Interviewer: What is the target?

Designer: NirD, the small subunit of a nitrite reductase from Actinomycetes. The site is mostly loops, rich in acidic side chains, with some strand and helix.

Interviewer: The target sequence is MTVLTRETHSTAVETLTWTPVVEEHRLERDVGAAALLKGRHIALYRTWNDRLYASSNVDPDTGASVLSRGIVGESGGVPTIASPLLKAVFNLETGECLTNDELSVETYPVRVVDGIIQVGLDF

The starting nanobody, numbered sequentially along its chain, is QVQLVESGGGLVQAGGTLKLSCAASGSTSNIYAMAWYRQAPGKQRELVASINSYGSTYYADSVKGRFTISKDNAENTLYLRMNSLKPEDTAVYYCKAYARRGDYTTQYWGQGTQVTVSS

Predicted starting complex, target first:
Amino acid sequence: MTVLTRETHSTAVETLTWTPVVEEHRLERDVGAAALLKGRHIALYRTWNDRLYASSNVDPDTGASVLSRGIVGESGGVPTIASPLLKAVFNLETGECLTNDELSVETYPVRVVDGIIQVGLDF
Amino acid sequence: QVQLVESGGGLVQAGGTLKLSCAASGSTSNIYAMAWYRQAPGKQRELVASINSYGSTYYADSVKGRFTISKDNAENTLYLRMNSLKPEDTAVYYCKAYARRGDYTTQYWGQGTQVTVSS
């Protein structure tokens, strides 16, 4: 019997392309930065304790590419970004909107290699 | 368009175990994350657990250590194994999928499956 389960080992969702974005020292704590990566508007964030996060920069409440200009924060130990426009608050680990479960943003894994922040994309 | 169908709910005694399933069909290639939500009578719907396409998981504090989310990508099926069930876990459980749509994201919800935990 051929092992037919191998599609679970080679799916596109498990393959990441790590895209370099910016030197880590250039991203200030509690500040967002926007980048265009593979045709998508992506926001990067650095928290006060040097954790890095990435999400779509598009505020789903308004359609505007503005989340990087919002307020980086925490709620109950969870890192958050509050939209600068209508104040929707998003969990940066999951992309869930804490104030409206009909809204969400995509989040992306982030790493640092040789001092360069990279974002993992599956597209 | 994505369709989500939950199954596996039912009546169980406190301390028991259930495994919920959510089968996704339709245009599933754009799904980047899936989640379980629940809504108890008179309460707001709340996130229980989520999993993204990279296998990273999140759990609400109220279920950590008791619930396990997983996804079979070949079958496009999301699971929630619920151990050590308590009466406060009684709720309708909803499957949710998050998908890319052009430059935006969109969400799909299942119809829900009832879980009742008797004391």
């Amino acid at each position: 019997m051929t092992v037919l389960t191998r599609e679970t080992h080679s799916t596109a969702v498990e393959t990441l392309t790590w895209t370099p974005v910016v030197e880590e020292h250039r991203l200030e704590r509690d500040v967002g930065a926007a980048a265009l990566l593979k045709g998508r508007h992506i926001a990067l964030y650095r928290t006060w304790n040097d954790r890095l996060y990435a999400s779509s920069n598009v505020d789903p409440d308004t359609g505007a590419s503005v989340l990087s200009r919002g307020i980086v924060g925490e709620s109950g130990g969870v890192p958050t970004i509050a939209s600068p426009l209508l104040k929707a608050v998003f969990n940066l680990e999951t992309g869930e909107c804490l104030t409206n479960d009909e809204l969400s943003v995509e989040t992306y894994p982030v790493r640092v290699v040789d001092g360069i922040i990279q974002v993992g994309l599956d597209f | 368009q994505v369709q989500l169908v939950e199954s596996g709910g039912g009546l169980v005694q406190a301390g028991g175990t259930l495994k919920l399933s959510c089968a996704a069909s339709g245009s599933t290639s754009n799904i980047y994350a899936m989640a379980w939500y629940r809504q108890a009578p008179g309460k707001q719907r709340e996130l229980v657990a989520s999993i993204n396409s990279y296998g990273s998981t999140y759990y609400a504090d109220s279920v950590k250590g008791r619930f396990t989310i997983s996804k079979d990508n070949a079958e496009n099926t999301l699971y929630l194994r619920m151990n050590s069930l308590k009466p406060e876990d009684t709720a309708v459980y909803y499957c949710k999928a998050y998908a890319r749509r052009g430059d935006y994201t969109t969400q799909y919800w299942g119809q829900g499956t009832q879980v009742t935990v008797s004391s």

What evidence are we discussing?

Designer: Every structure and change in binding here is computed, not measured. Each round edits the parent, the best design so far, and is compared with it.

Interviewer: Comment on whether Y98->Q + D103->L favours or disfavours binding.

Designer: It favours predicted binding and becomes the parent. In CDR3, Q98 keeps the tyrosine's contact with target S104 and adds hydrogen bonds to it and target E96. The binder's L103 rests against target R40, which the aspartate only grazed. Either edit could be responsible.

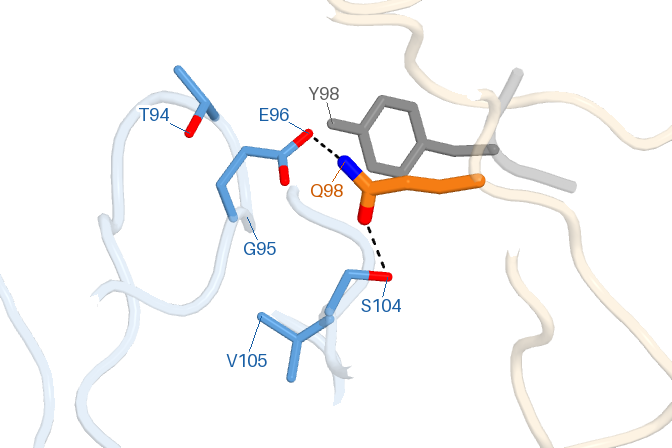
Y98->Q near target E96 and S104, with the old side chain gray, the new one orange and target residues blue. Dashes in these pictures mark polar contacts in a single prediction; the text counts only contacts that most of the models share.

Interviewer: Does Y32->R + Q98->N + Q107->N reduce binding?

Designer: No, it increases predicted binding, so all are carried forward. In CDR1, R32 trades the tyrosine's hydrogen bond to target S104 for a salt bridge with target D122, plausibly suiting this acidic surface. N107 hydrogen-bonds to target S104 and the E102 backbone, while N98 loses the glutamine's hydrogen bonds.

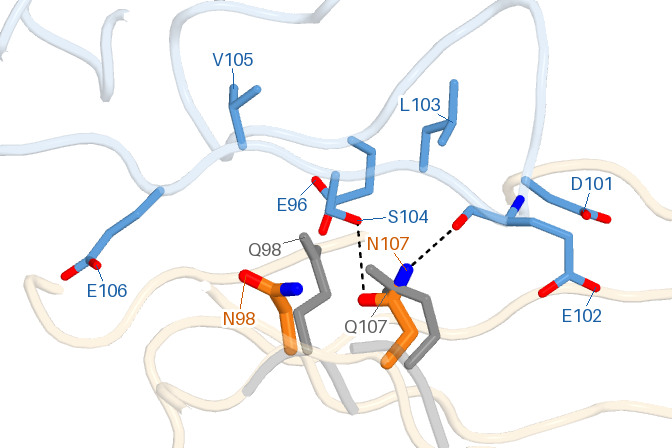
Q98->N + Q107->N near target E96, E102 and S104.

Interviewer: Say whether R100->H + L103->I raises binding.

Designer: It doesn't; it lowers it sharply in the prediction. CDR3's R100 forms salt bridges with target E106 and D122, whereas the shorter, mostly neutral histidine reaches only E106. I103 also lets go of target R40.

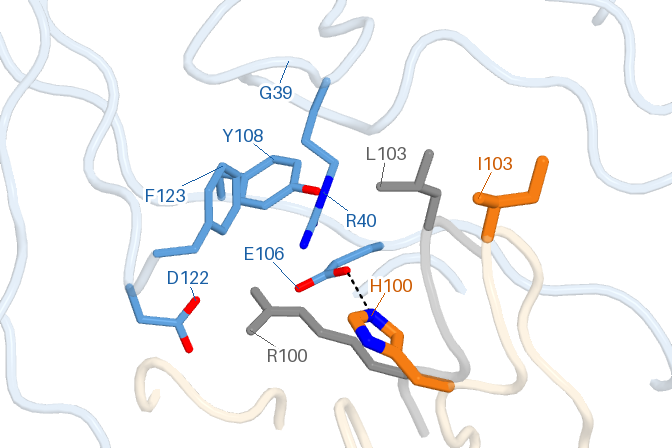
R100->H + L103->I near target R40, E106 and D122.

Interviewer: Does S50->D + K96->A favour or disfavour binding?

Designer: It strongly disfavours predicted binding, leaving no reliable placement. CDR2's S50 hydrogen-bonds to target T94 and E96, so aspartate there may be repelled. Alanine cannot make CDR3 K96's hydrogen bonds to target S104 and the D101 backbone.

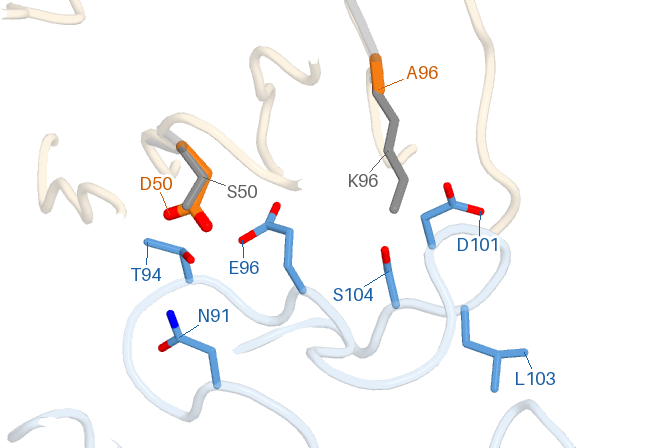
S50->D + K96->A laid onto the parent's pose, near target T94, E96 and D101.

Interviewer: Does N52->Q + T57->Y + N98->Q + L103->Y reduce binding?

Designer: No, predicted binding increases, and this becomes the parent. The longer Q98 hydrogen-bonds to target E96 and the T94 backbone. CDR2's Q52 switches its backbone partner from target E93 to T94, keeping its bond to T107. Y103 lies against target R40 as leucine did, and Y57 makes no lasting contact. The gain belongs to the set.

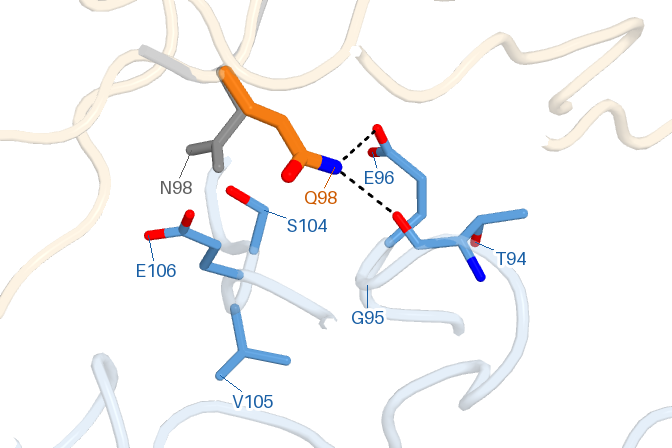
N98->Q near target T94, E96 and S104.

Interviewer: Say whether R32->D + G55->Y + Y103->G raises binding.

Designer: It doesn't; predicted binding falls steeply, with no dependable pose. Aspartate puts negative charge by target E106 and D122, and glycine removes the ring against target R40. The binder's G55 has no stable contact to explain the tyrosine's effect.

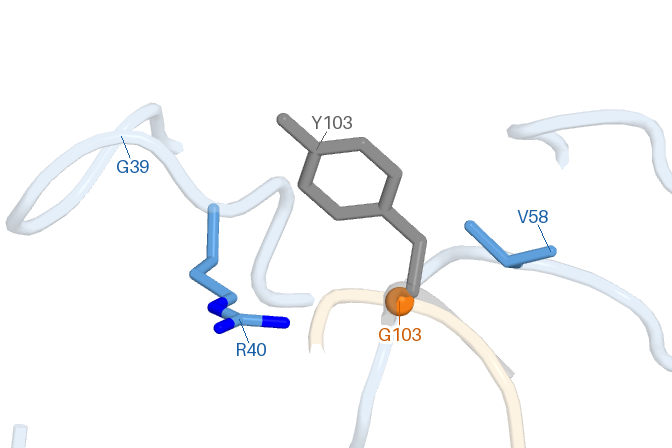
Y103->G laid onto the parent's pose, near target R40 and V58.

Interviewer: Comment on whether R32->N + Q52->N favours binding.

Designer: It disfavours it in the model. N32 still touches target E106 but loses the salt bridge to D122. N52 returns to the target's E93 backbone, and the binder's Y37 loses target E96. Charge and reach may both matter.

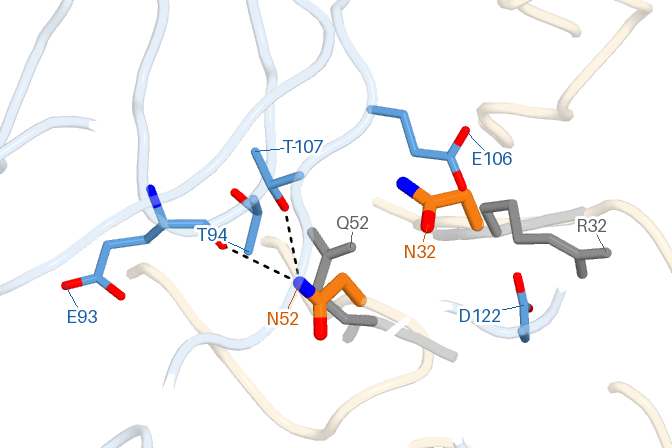
Q52->N + R32->N near target E93, T94, E106 and D122.

Interviewer: Does K96->E + Y104->R reduce binding?

Designer: Yes, greatly, according to the prediction, and the pose becomes uncertain. The parent's K96 forms a salt bridge with target E96, so reversing its charge probably brings repulsion. Arginine also replaces a CDR3 ring lying against uncharged target V58 and G63.

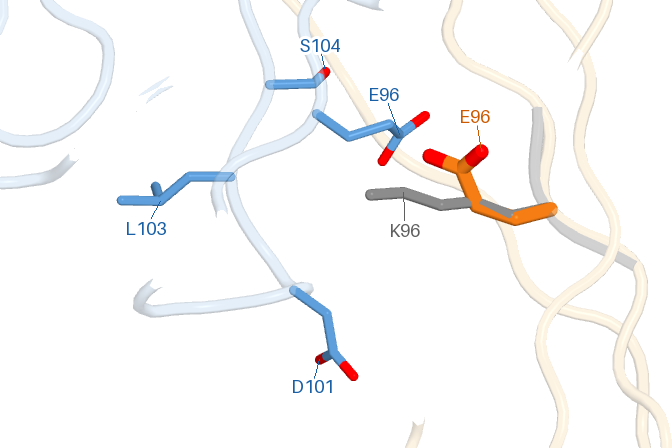
K96->E laid onto the parent's pose, near target E96 and D101.

Interviewer: Say whether Y54->N + G102->Y + Y104->R + N107->Q raises binding.

Designer: It doesn't; modelled binding is much weaker and the pose shifts. CDR2's Y54 covers target T107, Y108 and P109, and asparagine offers hydrogen bonds without that packing. Position 102 loses its backbone bond to target R40, R104 finds no steady partner, and Q107 gives up the bond to the target's E102 backbone.

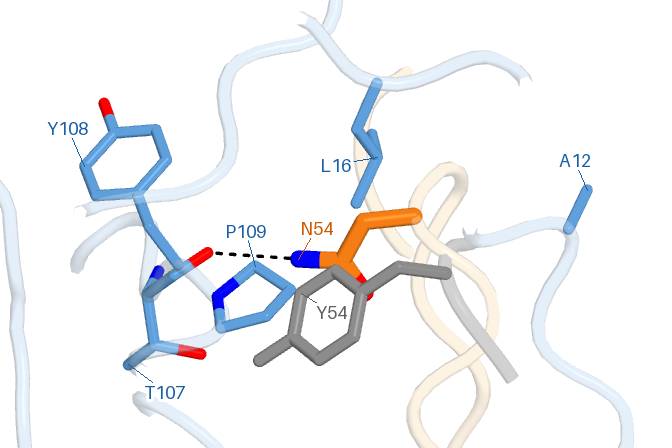
Y54->N near target T107, Y108 and P109.

Interviewer: Does R32->I + R100->D favour or disfavour binding?

Designer: It heavily disfavours predicted binding, and no convincing complex emerges. Both arginines pairing with target D122 disappear, and the new aspartate would likely repel D122 and E106.

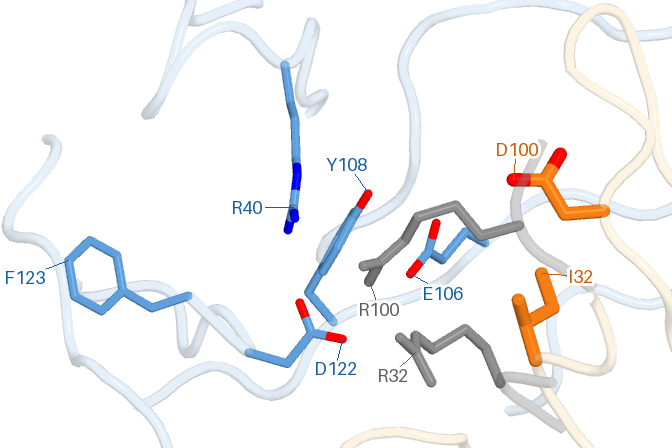
R100->D + R32->I near target E106, D122 and F123.

Interviewer: Does Y54->D + G55->T + K96->V + R100->L reduce binding?

Designer: Yes, the predicted drop is large, and the nanobody sits differently. D54, T55 and L100 hold no steady contact, while V96 meets target I71. Losing the salt bridges to target E96, E106 and D122 plausibly unseats it.

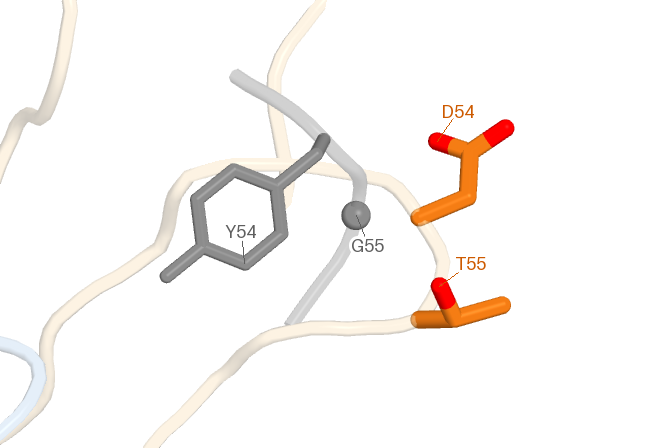
Y54->D + G55->T, with the old binder laid onto the new pose and no target residue close enough to draw.

Interviewer: Say whether Y54->F + Y104->F + N107->L raises binding.

Designer: It doesn't; it lowers predicted binding. F54 keeps the ring's packing but loses the hydrogen bond to target T107, and F104 retains target V58 but not G63. L107 touches target E102 and S104 without asparagine's hydrogen bonds. These polar groups appear useful, at least collectively.

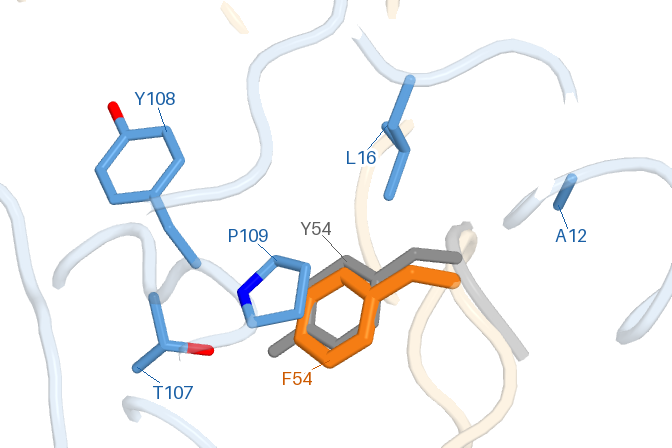
Y54->F near target T107, Y108 and P109.

Interviewer: Comment on whether S50->E + Y54->P + G102->D + Y104->W favours binding.

Designer: It strongly disfavours computed binding, with no trustworthy pose. Glutamate may crowd target T94, and proline removes the ring beside target P109. Aspartate and tryptophan add bulk where the binder meets target R40 and V58. Their separate effects are unknown.

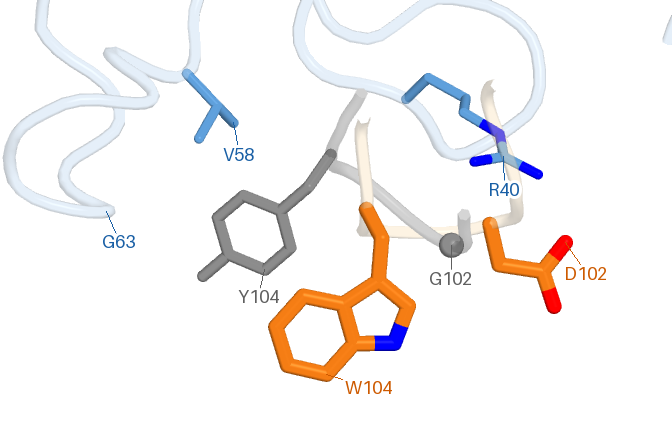
Y104->W + G102->D laid onto the parent's pose, near target R40, V58 and G63.

Interviewer: Does S53->L + Y58->T + K96->H reduce binding?

Designer: Yes, predicted binding plunges and the placement is unsure. Threonine probably cannot span target V78 and T94 as CDR2's Y58 does, and histidine is a poor stand-in for lysine's charge near target E96. S53 only brushes target A12, so its contacts explain little.

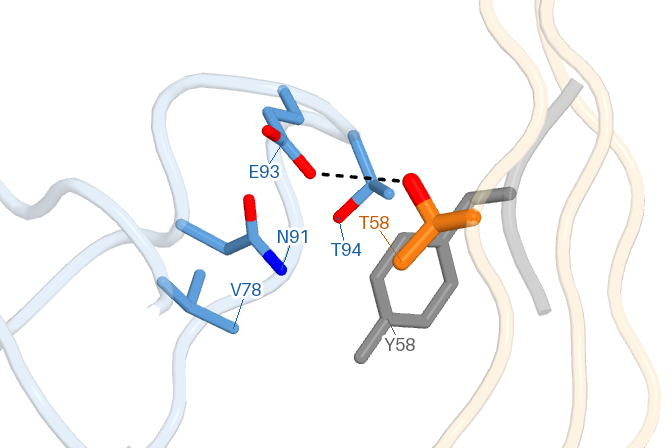
Y58->T near target V78 and T94.

Interviewer: Say whether Y54->L + Y58->V + N107->H raises binding.

Designer: It doesn't; it is predicted to be far weaker, without a settled pose. Smaller hydrophobic side chains may not cover target P109 and V78 as the tyrosines do, and histidine may not reproduce N107's hydrogen bonds.

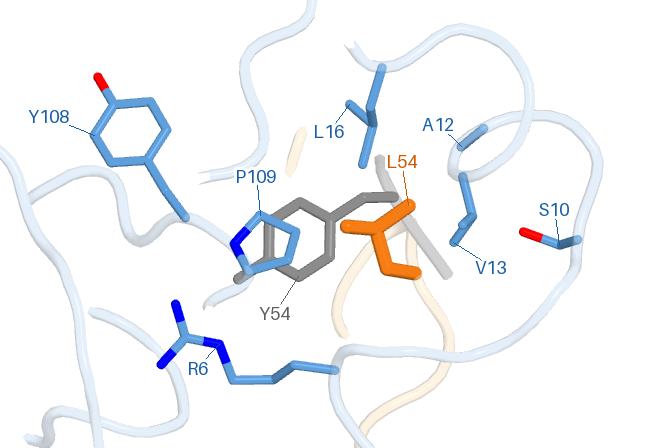
Y54->L near target L16, Y108 and P109.

Interviewer: Does Y103->R + T105->S favour or disfavour binding?

Designer: It does neither in the prediction, so the parent stays. R103 leaves target R40 and only skims S56, V58 and G63. S105 swaps a hydrogen bond to the target's E106 backbone for one to S104, and the binder's R32 gains a salt bridge with E106. These changes may offset each other.

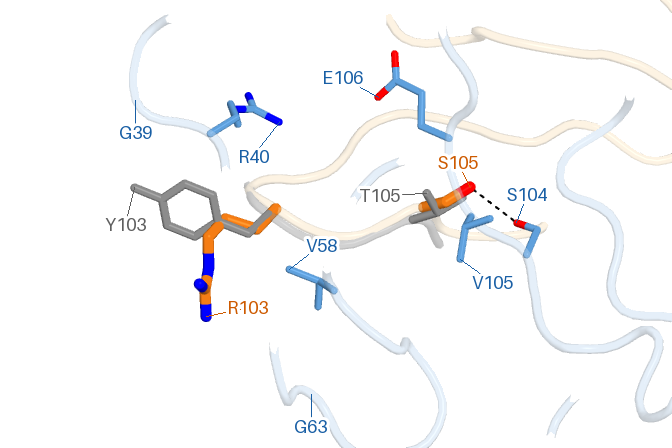
Y103->R + T105->S near target R40, V58, S104 and E106.

Interviewer: Does Y54->R + Y58->K + R100->L + Y103->P reduce binding?

Designer: Yes, by a wide predicted margin, and no credible pose remains. The new positive charges replace rings against uncharged target residues such as P109 and V78. Leucine cannot make R100's salt bridges, and proline may distort CDR3.

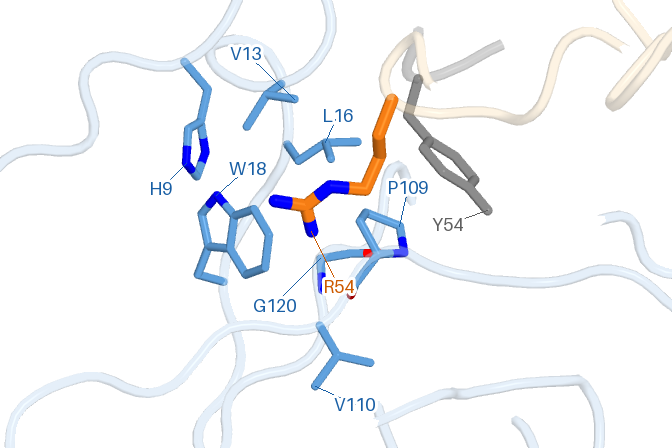
Y54->R laid onto the parent's pose, near target L16 and P109.

Interviewer: Which design is best overall?

Designer: The parent from round five, carrying Y32->R + N52->Q + T57->Y + Y98->Q + D103->Y + Q107->N. It is predicted to bind far better than the start, with a confidently modelled interface.

Its sequence is QVQLVESGGGLVQAGGTLKLSCAASGSTSNIRAMAWYRQAPGKQRELVASIQSYGSYYYADSVKGRFTISKDNAENTLYLRMNSLKPEDTAVYYCKAQARRGYYTTNYWGQGTQVTVSS

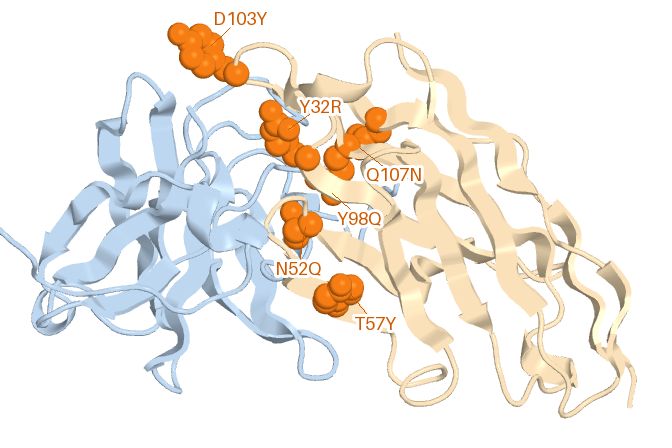
The final complex, target pale blue and binder pale orange, with side chains that differ from the start as orange spheres.

Interviewer: What does this target want from a binder?

Designer: The predictions favour positive charges facing its acids: binder R32 and R100 by target D122 and E106, binder K96 by target E96, and framework R45 by target D101 and E102. They favour tyrosines at binder 54, 58 and 104, against target P109, V78 and V58 respectively. Binder Q52, Q98 and N107 supply amide hydrogen bonds around target T94, E96, S104 and T107, while binder 103 and 105 seem more tolerant.

The predictions argue against removing or reversing those charges, swapping the tyrosines for small or charged residues, and putting acids or bulk at binder S50 and G102. Since edits always come in groups, each position's role remains an inference.